# Nanobody design against an aminoglycoside N(3)-acetyltransferase

The target is an aminoglycoside N(3)-acetyltransferase from Halanaerobiales.

Target sequence: MKEEKLIKQSKEPITKKSLIKDLKQLNLEGEVVIVHSALSKLGWVCGGAVALIEALQEVITKEGTLIMPAHSGDYSEPKYWENPPVPESWYQIIREEMPAYRPEITPTRGLGVTPEIFRKFPDVIRSDHPCLSFSAWGKEAKAITADHKLDYALGDNSPLAKIYERKGKALLIGVGHDSNTSLHLAEYRADHDLRIKIFGSPIIKNGKKIWAKYQDIEFNDDLFSAIGSEYESKYQYSTARTGLTEAKLFDQKEMVDFAVSWLEKRKQ

Starting nanobody, numbered sequentially along the chain: EVQLVESGGGLVQAGESLRLSCAASGSSGPILRGGWYRQPPGKQREGVAAIAGDAYRKYAESVKGRFAISKANAKNTVYLQMNSLRPEDTAVYYCKVFIGGRNYWGQGTQVTVSS

Computed backbone of the complex, before any changes:
Amino acid sequence: MKEEKLIKQSKEPITKKSLIKDLKQLNLEGEVVIVHSALSKLGWVCGGAVALIEALQEVITKEGTLIMPAHSGDYSEPKYWENPPVPESWYQIIREEMPAYRPEITPTRGLGVTPEIFRKFPDVIRSDHPCLSFSAWGKEAKAITADHKLDYALGDNSPLAKIYERKGKALLIGVGHDSNTSLHLAEYRADHDLRIKIFGSPIIKNGKKIWAKYQDIEFNDDLFSAIGSEYESKYQYSTARTGLTEAKLFDQKEMVDFAVSWLEKRKQ
Amino acid sequence: EVQLVESGGGLVQAGESLRLSCAASGSSGPILRGGWYRQPPGKQREGVAAIAGDAYRKYAESVKGRFAISKANAKNTVYLQMNSLRPEDTAVYYCKVFIGGRNYWGQGTQVTVSS
Repeated sequence: MKEEKLIKQSKEPITKKSLIKDLKQLNLEGEVVIVHSALSKLGWVCGGAVALIEALQEVITKEGTLIMPAHSGDYSEPKYWENPPVPESWYQIIREEMPAYRPEITPTRGLGVTPEIFRKFPDVIRSDHPCLSFSAWGKEAKAITADHKLDYALGDNSPLAKIYERKGKALLIGVGHDSNTSLHLAEYRADHDLRIKIFGSPIIKNGKKIWAKYQDIEFNDDLFSAIGSEYESKYQYSTARTGLTEAKLFDQKEMVDFAVSWLEKRKQ
Repeated sequence: EVQLVESGGGLVQAGESLRLSCAASGSSGPILRGGWYRQPPGKQREGVAAIAGDAYRKYAESVKGRFAISKANAKNTVYLQMNSLRPEDTAVYYCKVFIGGRNYWGQGTQVTVSS
């Protein structure tokens, strides 16, 4: 933990009140907003992730909707695991024994502390995808998280598409576009080469735990920083200093549509 | 094996309308992406319109406001409504669909717009 370092670098603590003041500059009231953040980049935050989440809820209000990815990457096919891999002799044991995804209890993985705490907040609804779920709070939370199908989990039936349809925003707080989950929607839409793979996850079906197989594309988020850099060079977007870092607010529809065109040109 | 059958082409006068259809058969899955391309006489094939899911649609600048792409998932069919046709829209029109993990091309249908 680098808490001592954050304290030494700060003149004062970052608070819920100071975060509200900072974030109000972005005019988020009533908006549908998917948020990606690095809590440590804000500085030393009094109350940690809870303060950030409450600040976001206050500036968005219940008339808007707050969304975060809630992915559980370890609730997936073990033959694809790389960080770390497991021995092949374990694959069948893992498929048979891994507990089923349950939105109430299954932890997130690899998203930092804020999404993990957010899924546990009062009135937060989590979608049903075992590996690639989203958590949402606010007016459209139920509609955005509903019917999250196994196949093509980040595509045109996903929470990302539902944010797109509502002309939602993507908010990056102290993170780059390599964390910008909305860009996956462009991968499904662009006329470019795709690989379809068979994935698997433990789910409850008819009261029983099963290993469900489903189809999805092979994601390539390595391209996202390049897409984001070119998008930022050509389009206007709102920014606000937020604690010790910068928050960037993007029109999700415009950004995804740009990414589709970018991916199609790259194929040429 | 997936087969695509295109229909709805023909000869029309400038300002008239046509509706192209592209029906996919031989797959148990839905169309993930659909599109229309055209090849004008002596030119390379170019994109005209694309559709993904229920909400995403994209058009070439030359056809925006005149053409509308749609699909009927129950029929695995993609449509192109072409209004206010111009002589420069004369081309062989091809559908392209991504279904069952692969791209498939239609055979092409001729659209000729006389002035």

All structures here are computed, and every statement about binding comes from a prediction of the interface rather than a measurement.

## CDR3 and CDR1 near target Ile196

Step 1 is F98W in CDR3, where the nanobody's Phe98 rests against target Leu194 and Ile196. Predicted binding is essentially unchanged, so the starting design remains the current lead. Tryptophan keeps those contacts and also reaches target Ile217, which suggests that this hydrophobic patch accepts a larger aromatic ring without rewarding it.

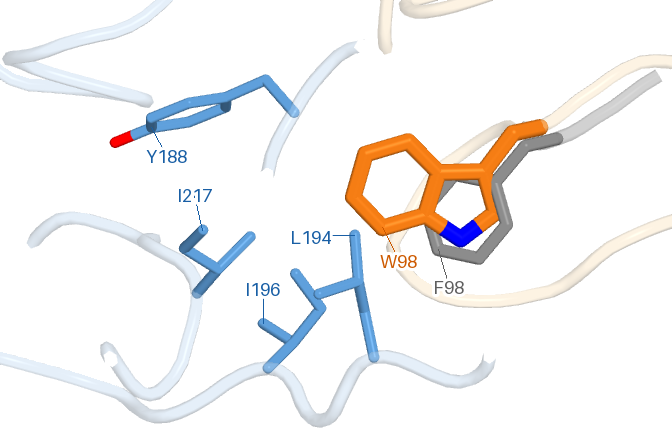
F98W beside target Tyr188, Leu194, Ile196 and Ile217, with the old side chain in gray, the new one in orange and target residues in blue. In every panel, a dashed line is a polar contact in that particular model; some don't hold up in repeat predictions, and the text doesn't count them.

Step 2 combines L32S+F98L+G101S. Leu32 in CDR1 lies against target Tyr152, Phe98 covers Leu194 and Ile196, and Gly101 only grazes Ile196. The variant scores far below the current lead and has no reliable modelled placement on the target. Shrinking two hydrophobic side chains together may remove too much packing, though the mutations cannot be judged separately.

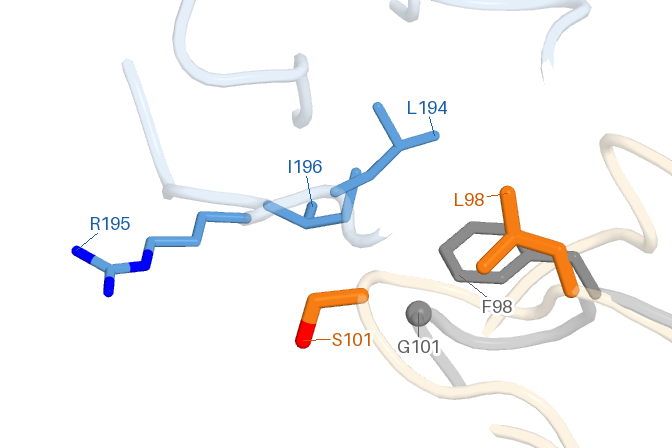
F98L and G101S with target Leu194, Arg195 and Ile196.

Step 3 tests G101R alone, at the glycine that skims target Ile196. It scores level with the current lead and is not kept. Arginine leans on Ile196, and nanobody Lys96 adds packing to its salt bridge with target Asp191. Position 101 seems to have room for a long side chain, with little benefit.

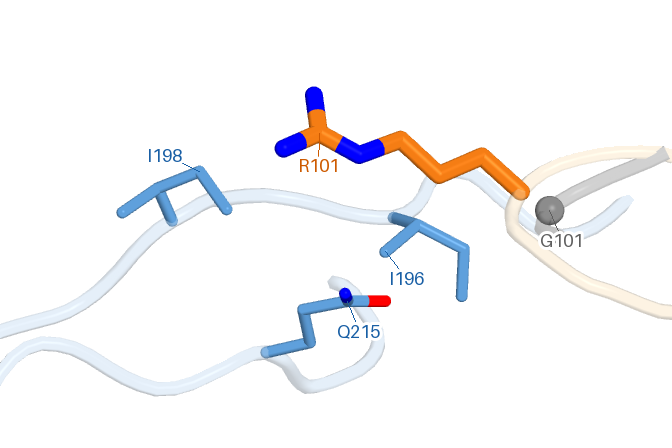
G101R with target Ile196, Ile198 and Gln215.

In step 4, L32F replaces the leucine that contacts target Tyr152. The mutation is predicted to weaken binding. Phenylalanine touches Tyr152, Tyr188, Leu194, Ile196 and Ile217, and CDR2 gains contacts with target Asp156 and Asn157. However, nanobody Arg33 loses its packing on target Arg189, and Ala55 leaves target Glu165. The ring may shift the nanobody at a cost that the extra contacts do not repay.

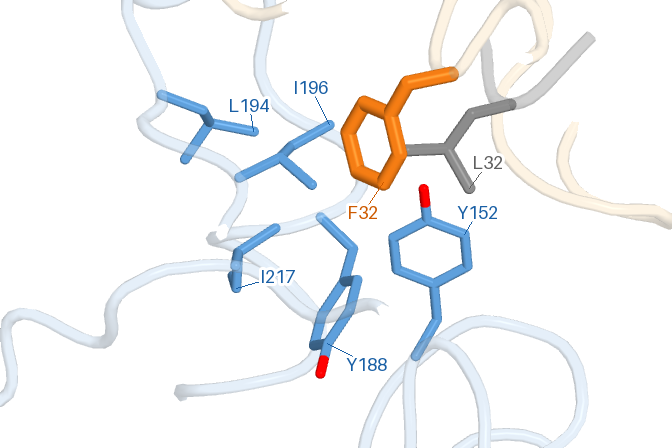
L32F with target Tyr152, Tyr188, Leu194, Ile196 and Ile217.

## CDR2 around target Arg189

Step 5 makes Y56W, at a CDR2 tyrosine lying against target Arg189. This is predicted to boost binding, and the variant becomes the current lead. Tryptophan stays on Arg189 while packing against target Tyr164 and forming a hydrogen bond with it. Nanobody Arg33 gains contact with target Asp191, while Ala55 eases away from Glu165. The indole probably suits this site because it offers both a broad face and a hydrogen-bond donor.

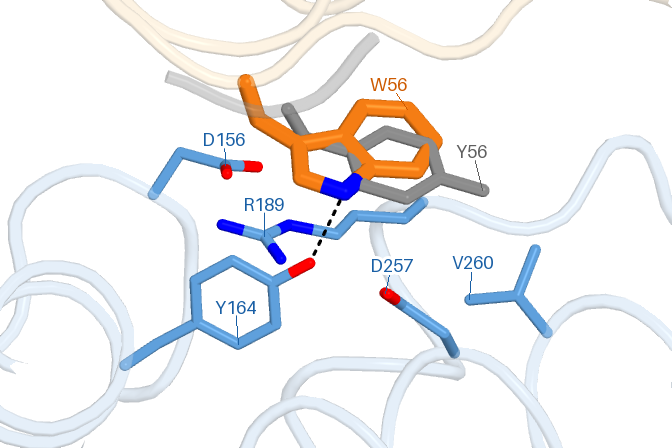
Y56W with target Asp156, Tyr164, Arg189, Asp257 and Val260.

Step 6 is A52R, at an alanine in only light contact with target Asp156 and Arg189. The result is a predicted loss. The new arginine packs against Arg189 and hydrogen-bonds to its backbone, but nanobody Arg33 gives up packing on Arg189 and Asp191 and moves toward Leu194. A long, positive side chain here may crowd Arg33.

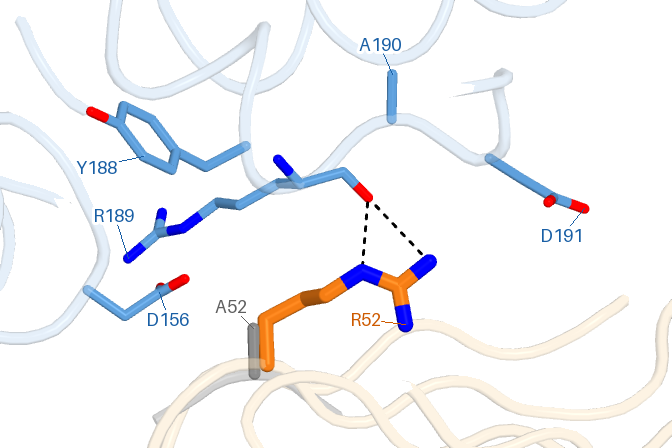
A52R with target Asp156, Tyr188, Arg189, Ala190 and Asp191.

Step 7 brings together A52S+A55T+G101D. The old residues make only glancing contacts: Ala52 with target Asp156 and Arg189, Ala55 with Glu165, and Gly101 with Tyr152 and Ile196. The combination scores above the current lead, and all three mutations are carried forward. Ser52 hydrogen-bonds to Asp156 and packs against Arg189, and the backbone of nanobody Gly53 also bonds to Asp156. Thr55 still only brushes Glu165, while Asp101 settles on Ile196. The new hydrogen bonds are a plausible source of the gain, but no mutation is isolated.

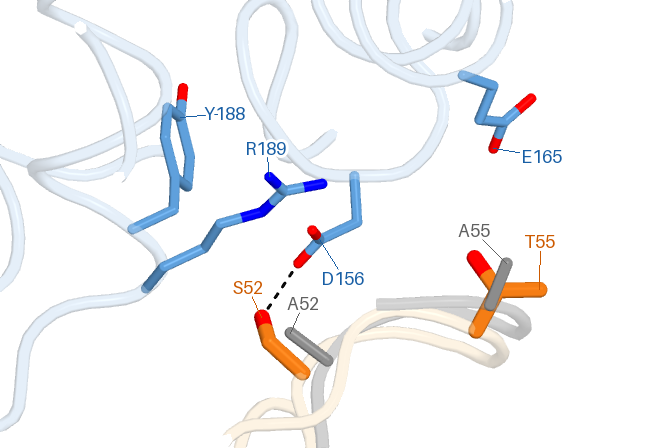
A52S and A55T with target Asp156, Glu165, Tyr188 and Arg189.

## CDR1, CDR3 and the loop around target Asp191

Step 8 tries L32G+R33W+F98T. Leu32 contacts target Tyr152, and Phe98 contacts Leu194 and Ile196. In the current lead, Arg33 lies along target Arg189, Ala190 and Asp191, bonds to the Arg189 backbone and forms a salt bridge with Glu264. A large predicted loss follows, with no dependable binding pose. Removing hydrophobic packing and a polar network at once is probably too much, although each mutation's share is unknown.

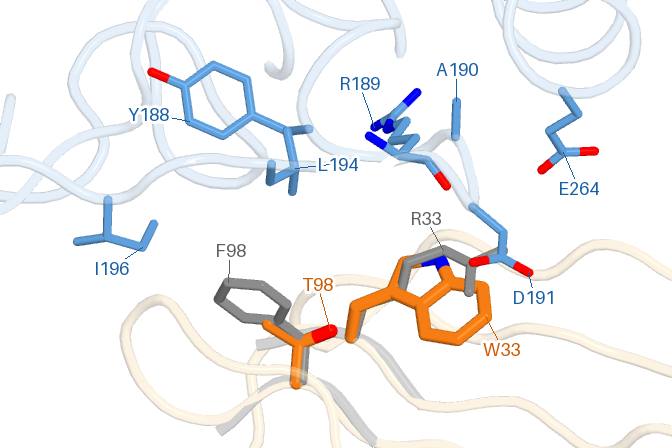
R33W and F98T, laid onto the earlier design's pose, with target Tyr188, Arg189, Ala190, Asp191, Leu194, Ile196 and Glu264.

Step 9 is S28T, at a CDR1 serine with no consistent target contact. The prediction hardly moves, and the current lead stands. Threonine does not engage the target either, so the added methyl group probably has nothing to act on.

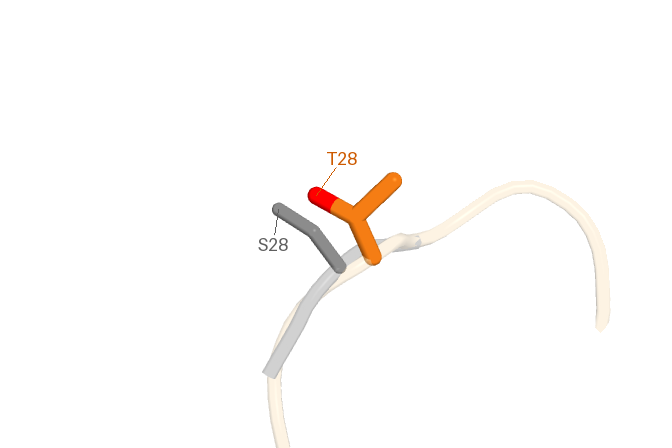
S28T, with no target residue close enough to be drawn.

Step 10 introduces K58R+K96S+F98K. Lys58 forms a salt bridge with target Glu264, Lys96 forms one with Asp191, and Phe98 sits on Leu194 and Ile196. Together the mutations are expected to hurt binding badly. Arg58 preserves its salt bridge, but Ser96 loses hold of the target and Lys98 only grazes Leu194. The likely costs are the broken charge pair and a charged side chain in place of a ring on a hydrophobic patch.

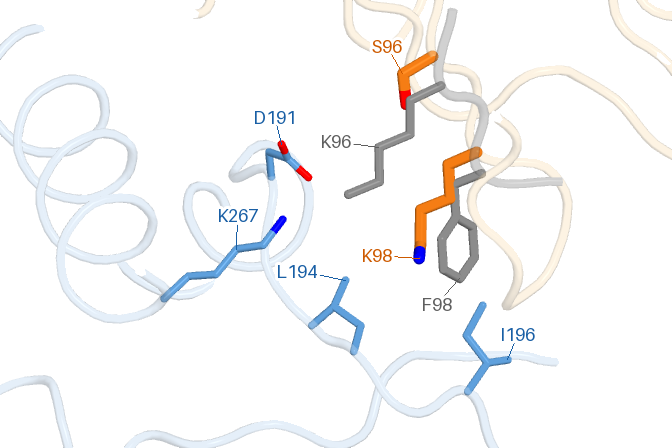
F98K and K96S with target Asp191, Leu194, Ile196 and Lys267.

Step 11 makes N103D in CDR3, where the asparagine is just within reach of target His192. The mutation is predicted to strengthen binding and joins the current lead. Asp103 sits near target Asp191 and Asp193, where like charges would normally repel, so its own contacts do not explain the gain. The effect may be indirect: nanobody Arg33 now bonds to the His192 backbone and packs on Leu194, while giving up packing on Ala190.

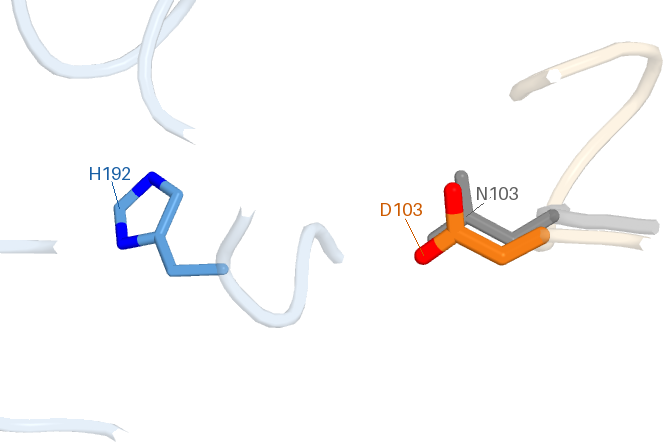
N103D with target His192.

## CDR1 and CDR2 near target Asp156

Step 12 is G29F+S52A+T55V. Gly29 has no lasting target contact, Ser52 bonds to target Asp156 and touches Arg189, and Thr55 brushes Glu165. This variant scores below the current lead. Phe29 reaches target Gln215 and Val55 packs against Glu165, but Ala52 cannot hydrogen-bond to Asp156, and the bond from the Gly53 backbone disappears too. This fits a useful role for the serine hydroxyl, though the other mutations may contribute.

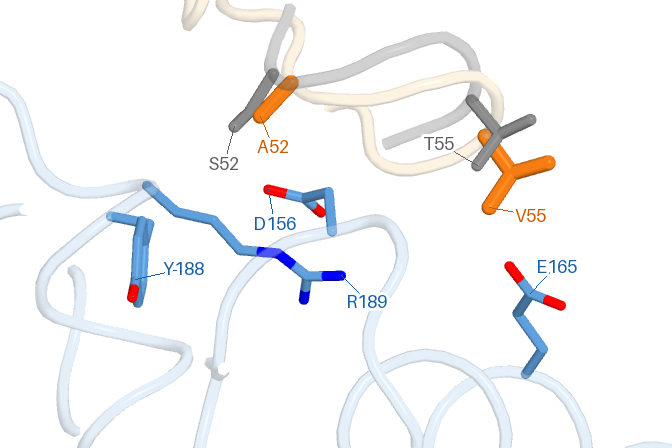
S52A and T55V with target Asp156, Glu165, Tyr188 and Arg189.

Step 13 combines R33Y+S52Y+G53Q. Arg33 now bonds to the backbones of target Ala190 and His192, forms a salt bridge with Asp191 and packs on Leu194. Ser52 and Gly53 both bond to Asp156, with Ser52 also touching Arg189. The set is predicted to diminish binding sharply, and its pose is too uncertain to read contacts from. Replacing the arginine and enlarging two small residues plausibly disrupts both polar sites.

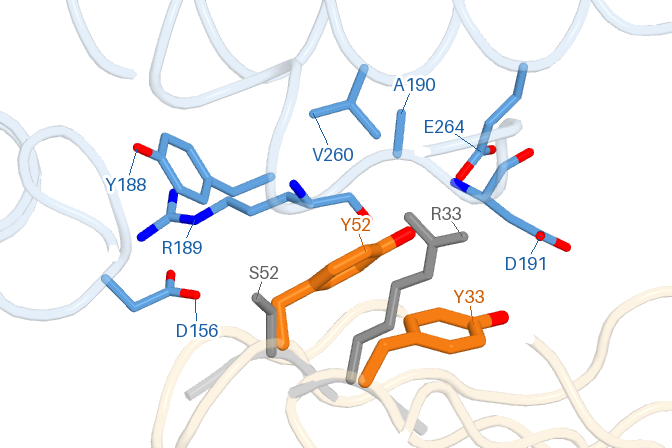
R33Y and S52Y, laid onto the earlier design's pose, with target Asp156, Tyr188, Arg189, Ala190, Asp191, Val260 and Glu264.

## Target Glu264 and the stretch from Arg189 to Ile196

Step 14 tests K58R+F98M+G100Y. Lys58 pairs with target Glu264, Phe98 covers Leu194 and Ile196, and Gly100 lightly touches Ile196. The variant scores far below the current lead. Arg58 again keeps the salt bridge, but Met98 holds only Leu194, Tyr100 merely skims Ile196 and Gln215, and nanobody Arg33 slips off Leu194. Poorer coverage of the hydrophobic patch is a likely cause, without being attributable to one mutation.

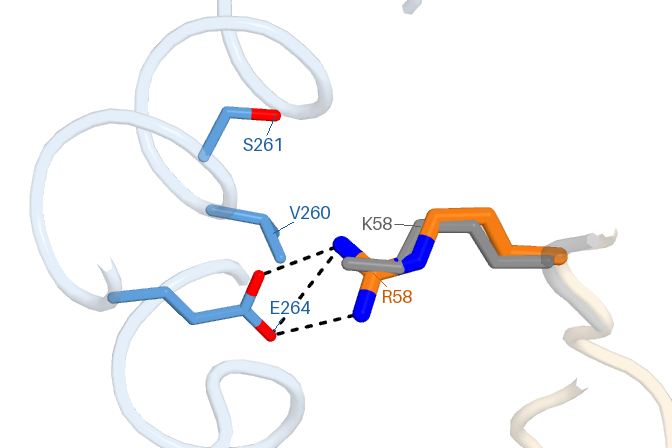
K58R with target Val260, Ser261 and Glu264.

Step 15 takes R33Y by itself, replacing the arginine that engages target Ala190, Asp191, His192 and Leu194. The predicted loss is large. Tyrosine only packs against Asp191, with no salt bridge or backbone hydrogen bonds. This single mutation shows how much the prediction depends on Arg33, probably because its positive guanidinium can pair with a carboxylate while also donating to backbone carbonyls.

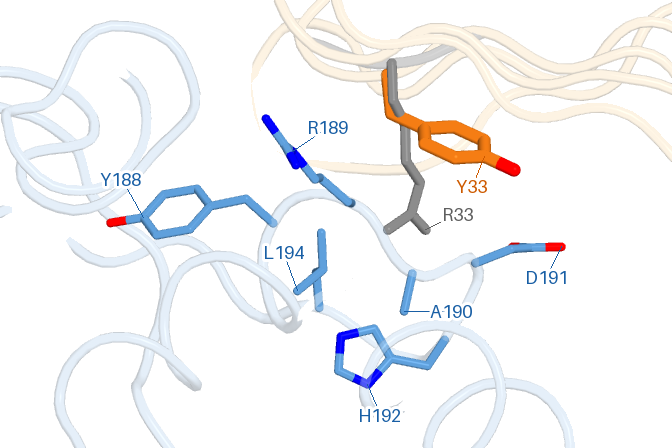
R33Y with target Tyr188, Arg189, Ala190, Asp191, His192 and Leu194.

Step 16 is R33L+G53H+D101G. Arg33 holds that same target loop, the Gly53 backbone bonds to Asp156, and Asp101 rests on Ile196. The combination is predicted to weaken binding greatly. Leu33 touches Arg189 and Asp191 without polar bonds, His53 retains the backbone bond, and Gly101 only grazes Leu194 and Ile196. Nanobody Ser52 also loses its packing on Arg189. Given step 15, the missing arginine may account for much of the drop.

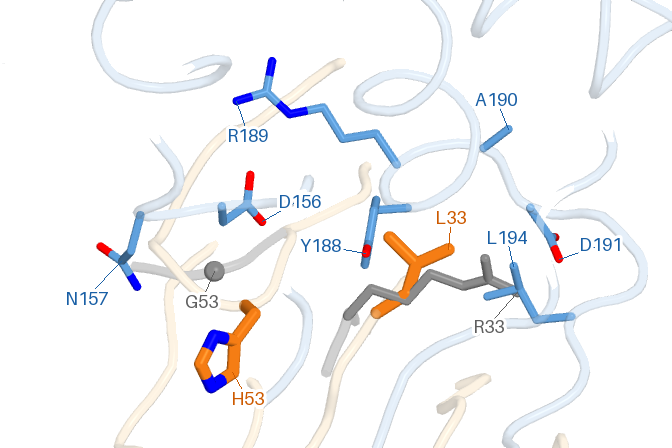
R33L and G53H with target Asp156, Asn157, Tyr188, Arg189, Ala190, Asp191 and Leu194.

Step 17 makes D103T, replacing the aspartate near target Asp191 and Asp193. It is expected to hurt binding, and the current lead is retained. Threonine has no stable target contact, while nanobody Arg33 leaves Leu194, packs on Arg189 and bonds to the Tyr188 backbone. As in step 11, position 103 may act through the placement of Arg33.

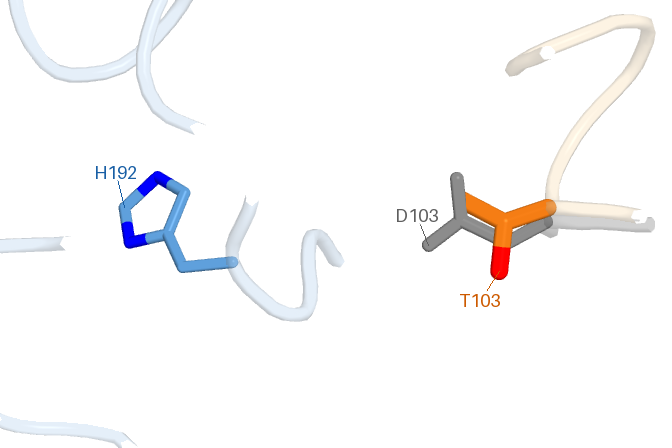
D103T with target His192.

## The resulting design and what the target favors

The best design overall comes from step 11 and carries A52S+A55T+Y56W+G101D+N103D. It scores far above the starting nanobody, and its interface is predicted with confidence.

Final sequence: EVQLVESGGGLVQAGESLRLSCAASGSSGPILRGGWYRQPPGKQREGVAAISGDTWRKYAESVKGRFAISKANAKNTVYLQMNSLRPEDTAVYYCKVFIGDRDYWGQGTQVTVSS

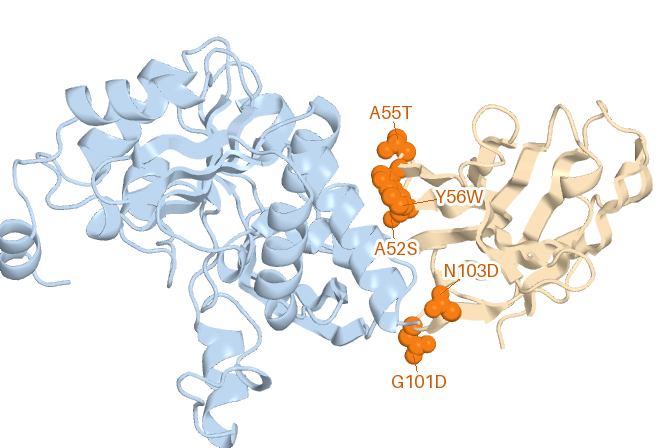
The whole final complex, with the target in pale blue, the nanobody in pale orange and the side chains that differ from the start as orange spheres.

The predictions favor a binder that surrounds target Asp191 with positive charges and hydrogen-bond donors. Arg33 has the clearest support, and Lys96 and framework Tyr37 also engage Asp191. Aspartate is preferred at position 103 over asparagine or threonine, despite its acidic neighbors on the target.

In CDR2, the predictions favor tryptophan at position 56, against target Tyr164, Arg189 and Val260. A small hydroxyl side chain appears to suit position 52, where it joins the Gly53 backbone in bonding to Asp156. Lysine or arginine at position 58 can pair with target Glu264, although arginine appears only in combinations with large predicted losses.

On the hydrophobic side, position 98 does best with phenylalanine or tryptophan over target Leu194 and Ile196, and position 32 with leucine against Tyr152. Thr55 and Asp101 are retained without separate evidence of benefit.

The predictions argue against replacing Arg33, putting phenylalanine at position 32 or placing a bulky residue at position 52. Removing Lys96 or the aromatic ring at position 98 also looks risky, though both are tested only alongside other mutations. Added contacts are not enough in themselves, particularly when they disturb the hold of Arg33 on the target loop.